# Building a minibinder around a methionine

Let's begin with a methionine. It sits in a loop just past a strand of our target, an SDR family NAD(P)-dependent oxidoreductase, and offers a partner both a flexible, greasy side chain and a backbone available for hydrogen bonding.

Here is the target: MTFPVLEGKVAIVTGAPMGMGESTAKLFAEAKAKVVIADFNEEKGCQVAEEIKAAGGEATFVKVDISNSEQVQEMVTFTVETYGKRVATQNMSTVT

And here is our starting binder, 63 residues long: SSYEVIVVRRGMLLVSASKDDPRLVPSDNPATYSTRRAAVRMGRRVLRAYPDVRPENVFILRN

Co-folded model of the target and the binder:
């Protein structure tokens, strides 16, 4: 029942290994986003990415420490190289 | 750039009914905003209109 409202978009999701981030990543993939799971926890992050791919979605995992600006920049570069130049999401909890 | 507002509520991806209407509807045609500030302003209106929606479930997309 999920509209493909994110088709053609790339969505970066943090917190995906646990709780709300995981459910958001899966829902974005159902909406046809290409999902980049950006988190420090490799094991669980890769697991979520594999679950999305097994369900027919597109996902990849990038290990990143969000507080490290060099790692964030590397993650953006990886996202562009993997899925092109559309890099999309920030939720309202981080808006200043 | 253009901006859009996407909301996760009760396991669904929803968008505002129009540029000036924070009612959430299931649609594949999100309203677009020319500035991030305008999109954020709509996000805040959605949060006020729907107390069960948390800030972490309202997303600002940049195209």
């Amino acid at each position: 029942m999920t509209f493909p409202v994110l088709e053609g978009k790339v969505a970066i999701v943090t917190g995906a290994p646990m709780g709300m981030g995981e459910s958001t990543a899966k829902l974005f993939a159902e909406a046809k986003a290409k999902v980049v799971i950006a988190d420090f926890n490799e094991e669980k992050g890769c697991q979520v990415a594999e679950e999305i791919k097994a369900a027919g979605g597109e996902a990849t995992f990038v290990k990143v420490d969000i507080s490290n600006s060099e790692q964030v920049q590397e993650m953006v570069t990886f996202t562009v190289e993997t899925y092109g130049k559309r890099v999309a999401t920030q939720n309202m909890s981080t808006v200043t | 750039s253009s901006y859009e507002v996407i909301v996760v509520r009760r396991g669904m991806l929803l968008v505002s009914a129009s540029k000036d209407d924070p009612r959430l509807v299931p649609s594949d045609n999100p309203a677009t905003y020319s500035t991030r500030r305008a999109a954020v302003r709509m996000g805040r209106r959605v949060l006020r209109a729907y107390p069960d929606v948390r800030p972490e479930n309202v997303f600002i997309l940049r195209n």

The methionine is the target's M92. The binder's third strand runs alongside it, hydrogen-bonding to the backbone of target residues A88, Q90 and M92, while its other strands cover the target's L6, L27 and F28.

Nothing here is measured: a model predicts every structure and every effect on binding. A script chooses the edits, all in the binder, and each mutant is compared with the best design so far, which we'll call the reference.

## The third strand and its surroundings

We start with F59W, and predicted binding is stronger. In the third strand, the phenylalanine rests against the target's T24, F28 and N91. Tryptophan keeps these and also reaches T89 and Q90, so its larger ring probably fills more of the space between the target's helix and strand. This mutant becomes the reference.

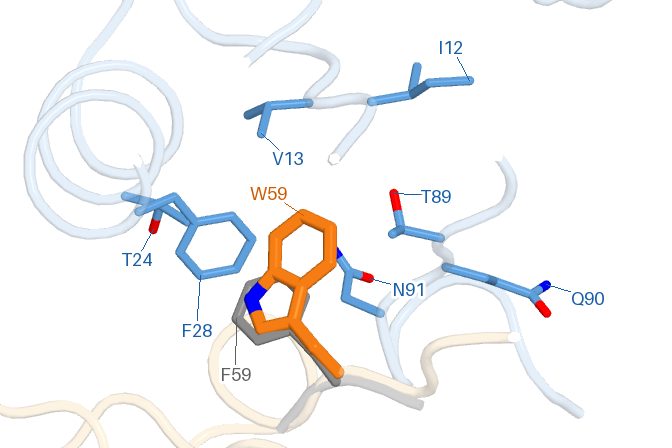
F59W near target T24, F28, T89, Q90 and N91, with the old side chain gray, the new one orange and target residues blue. Each close-up shows one of several predicted models, with close polar atoms joined by dashes; the description keeps to bonds found in a majority of the models.

Next come R44W and I60Q, and the mutant ranks far lower. The model cannot place it reliably. In the reference, helix residue R44 only grazes the target's M92 and V95, while strand residue I60 lies against M92 and pairs with the backbone of Q90. Polar glutamine may suit that greasy spot poorly, but the tryptophan could also be responsible.

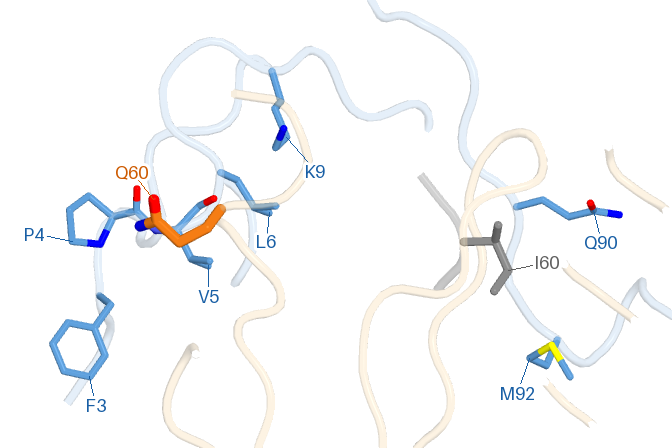
I60Q, overlaid on the reference pose, near target Q90 and M92.

P26V, in a binder loop, is expected to reduce affinity. Proline and valine both touch the target's F3, so the local contacts explain little. Elsewhere, the binder's N63 loses its hydrogen bond to the target's K9.

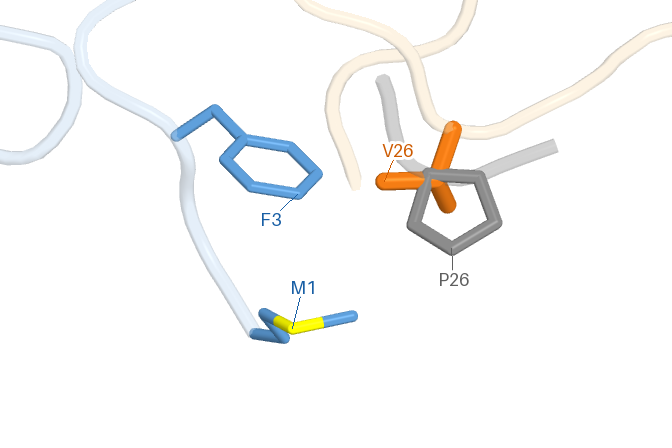
P26V beside target M1 and F3.

With N57Q and L61P, the modelled interface deteriorates sharply, and no dependable pose emerges. Loop residue N57 hardly meets the target's M20, whereas L61 leans on its K9 and T89 from the third strand. Proline lacks a backbone NH and tends to disrupt strands, making it the likelier cause, though the edits are not tested separately.

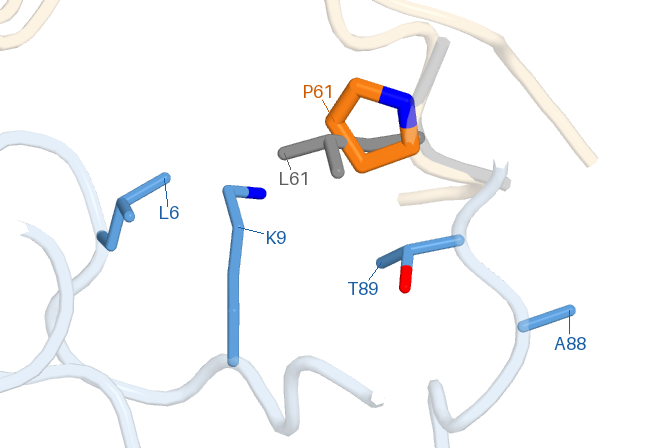
L61P, overlaid on the reference pose, near target K9 and T89.

The mutant carrying M12K and L61D is predicted to bind more tightly. Position 12, in the second strand, only brushes the target's L27 either way. At 61, aspartate gives up leucine's contact with target T89 but forms a salt bridge with K9. That charge pairing plausibly outweighs the packing lost by binder L13 against target V5 and L6, and by binder P26 against F3. We can't divide the credit, and both edits go forward.

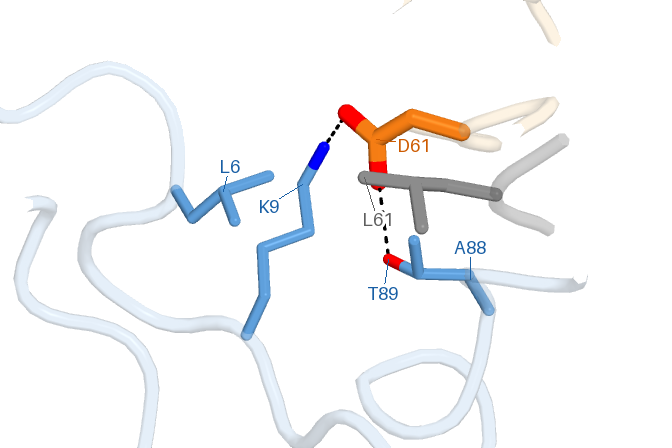
L61D among target L6, K9, A88 and T89.

Now G43A with R62L, which ranks lower. Alanine brings the binder's helix against the target's M92, which glycine scarcely reaches. But leucine at 62 no longer makes arginine's backbone hydrogen bond with target A88. A loosened strand end may cost more than the added methyl group gains.

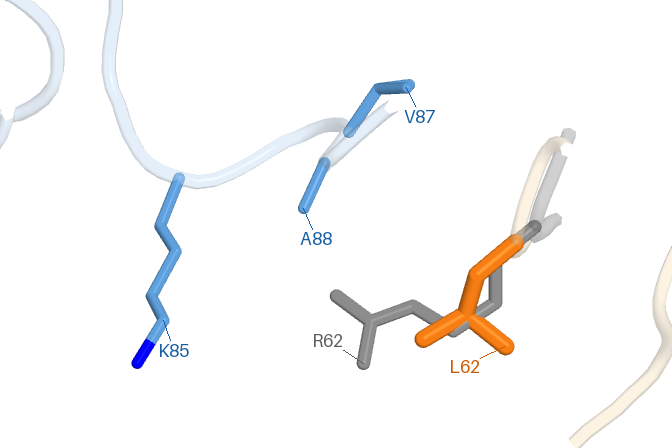
R62L near target K85, V87 and A88.

## The target's two ends and the strand edge

P26M is expected to enhance affinity. In the current reference, the proline makes only glancing contact with the target's F3. Methionine reaches the target's M1, and the binder's L13 picks up T2. A long, flexible side chain may follow this end of the target better than proline or the short, branched valine. We keep M26.

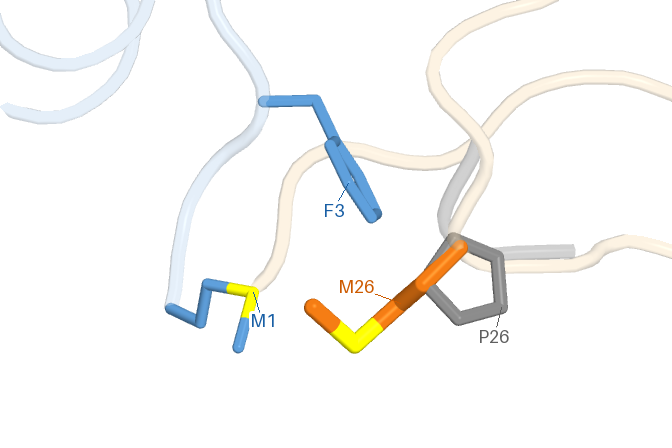
P26M alongside target M1 and F3.

For R36I plus R44I, both in the binder's helix, predicted binding is much weaker, and the placement becomes uncertain. In the reference, R36 hydrogen-bonds to the target's Q90 and R44 to the backbone of T96. Isoleucine's side chain can make neither bond, although we can't tell which edit matters more.

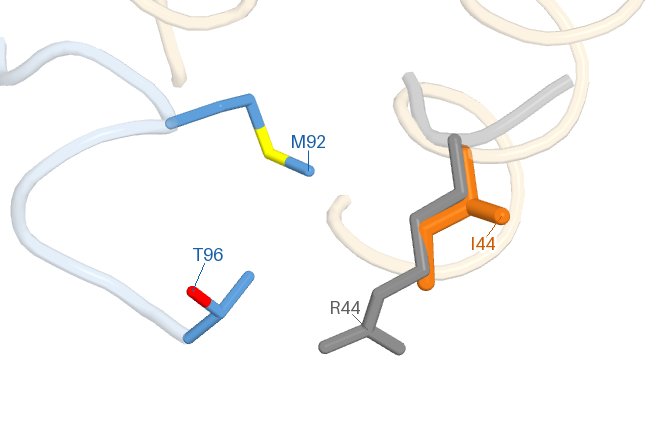
R44I near target M92 and T96.

Combine R36E with R62K, and the modelled interface deteriorates. Glutamate still hydrogen-bonds to the target's Q90, and the binder's L47 gains contact with M92. Lysine at 62, however, trades the packing and backbone pairing with target A88 for a backbone hydrogen bond to K9. Positive charge alone may not preserve this strand end, though the charge reversal at 36 clouds that reading.

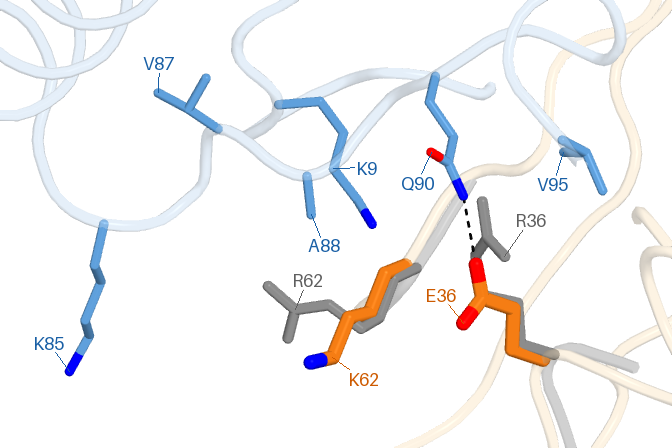
R62K and R36E, with target K9, A88 and Q90.

The pair S27L and R62E is predicted to bind far more weakly. Loop residue S27 sits at the fringe of the target's F3 and V5, and R62 holds the strand against A88. The mutant has no trustworthy pose, so contacts cannot tell us why. Each replacement of R62 has fared worse, but always alongside another edit.

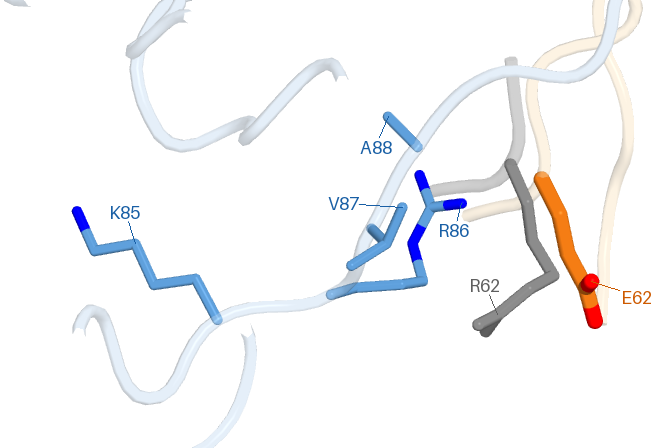
R62E near target K85, R86, V87 and A88.

## The loops facing M92 and F3

With P55R and I60L, the modelled interface improves. Arginine keeps the loop's backbone bond with target M92 and its packing against M92 and S93, and adds hydrogen bonds to the backbone of M92 and V95. Carbonyls in a loop are natural partners for its long hydrogen-bond donor. Leucine at 60 preserves isoleucine's contacts with target Q90 and M92.

Elsewhere, binder V8 gains target T24, while binder R36 loses its bond to Q90 and R62 its packing on A88. The arginine at 55 looks like the main contributor, but it isn't isolated here. Both edits join the reference.

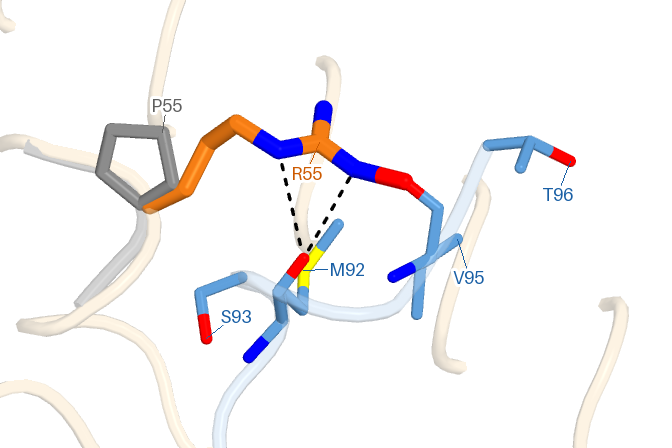
P55R beside target M92, S93, V95 and T96.

M26Y together with D28L is expected to reduce affinity greatly. Tyrosine swaps methionine's packing against target M1 for a hydrogen bond to that residue's backbone and a contact with F3. Leucine, in the same loop, keeps aspartate's contact with F3 and adds P4. Meanwhile, binder V8 loses target T24. The bulkier loop may shift the binder, but these contacts don't account for so large a drop.

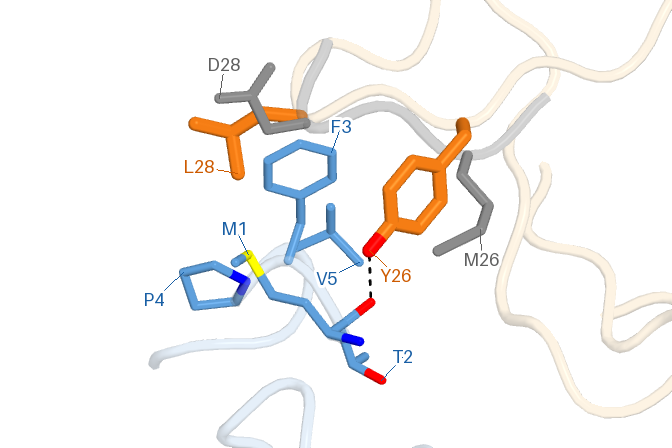
D28L and M26Y along target M1, T2, F3, P4 and V5.

## The hydrophobic face and the rim

Take E4A and V8A, both in the first strand: the mutant ranks much lower. E4 is only marginally in touch with the target's V5, and alanine there has no consistent partner. V8 sits against target T24, which the shorter alanine hardly reaches. Binder D61 also loses target L6, while binder M26 and W59 gain F3 and V13, respectively. Lost packing at position 8 is a reasonable explanation, though unproven.

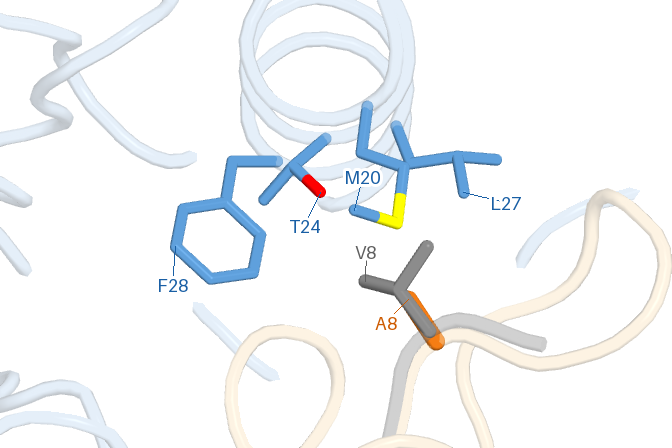
V8A facing target M20, T24, L27 and F28.

After L13M, in the second strand, predicted binding is far weaker. Leucine touches the target's T2, L27 and F28. Methionine drops T2, keeps L27 and F28, and adds V5, L6 and A31. Binder P30 and V40 gain contacts too, yet binder V8 loses target T24 and D61 loses L6. Perhaps leucine's branched shape seats the sheet better; a wider spread of contacts need not mean a better fit.

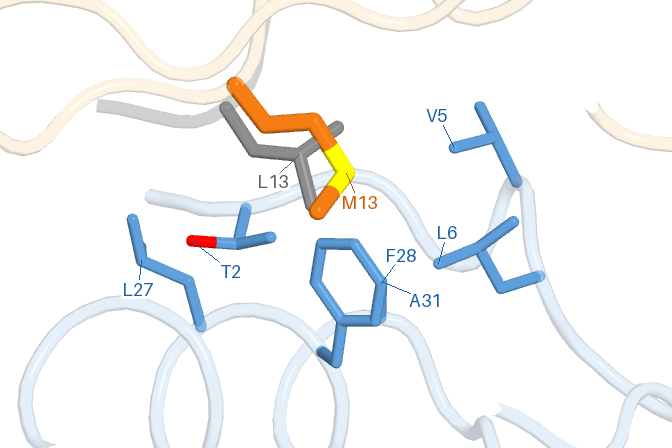
L13M among target T2, V5, L6, L27, F28 and A31.

R55F makes the modelled interface deteriorate severely. Phenylalanine still touches the target's M92, but arginine's hydrogen bonds to M92 and V95 disappear, along with the S93 contact. The binder's V40, R44 and V8 also lose their respective partners, V95, T96 and T24, though M26 gains F3. This single edit supports the idea that arginine helps secure the target's loop in a way a nonpolar ring cannot.

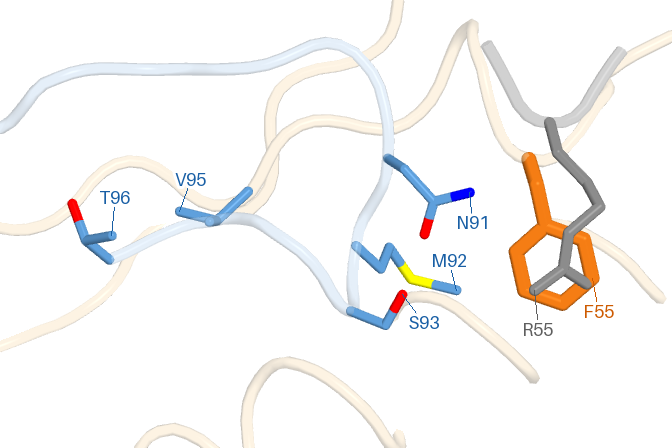
R55F near target N91, M92, S93, V95 and T96.

N63H, at the binder's carboxyl end, is predicted to bind more weakly. Histidine retains asparagine's hydrogen bond to the target's K9 and also rests against it, and binder R62 gains a backbone bond to the same lysine. But binder V8 again loses target T24. The local contacts offer no clear reason for the decline.

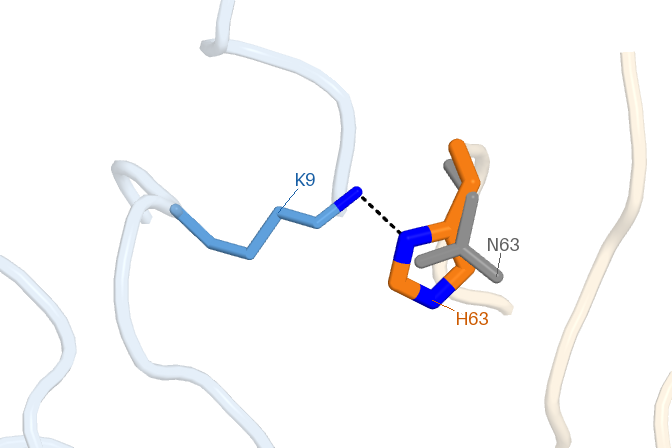
N63H next to target K9.

## The whole interface

The best design overall carries M12K, P26M, P55R, F59W, I60L and L61D. It ranks far higher than the start, with a confidently predicted interface.

Its sequence is: SSYEVIVVRRGKLLVSASKDDPRLVMSDNPATYSTRRAAVRMGRRVLRAYPDVRRENVWLDRN

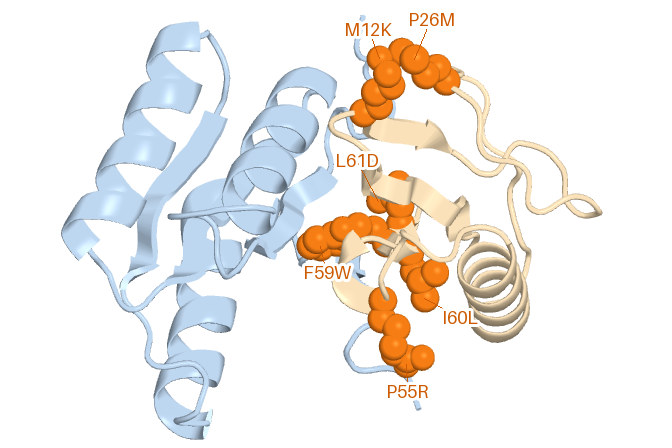
The final complex, with the target pale blue, the binder pale orange and the side chains that differ from the start as orange spheres.

So what does this target want? The predictions favor an intact third strand, with binder positions 58, 60 and 62 pairing with the backbone of target M92, Q90 and A88. Along it, they favor a large aromatic at 59 against target T24 and F28, an aliphatic residue at 60 against M92, and aspartate at 61 facing K9. Arginine stays at 62, despite the like charge of target R86 nearby, and asparagine at 63.

Around the target's methionine loop, they favor arginines at binder positions 55 and 44, bonding to the backbone. On the hydrophobic face, they favor valine at 8 against target T24, leucine at 13 against L27 and F28, and flexible methionine at 26 reaching M1.

The single edits argue against methionine at 13, valine at 26, phenylalanine at 55 and histidine at 63. The paired edits warn, less firmly, against proline in the third strand, a polar residue at 60, shrinking position 8, adding bulk at 26 and 28, and replacing the arginines at 44 or 62.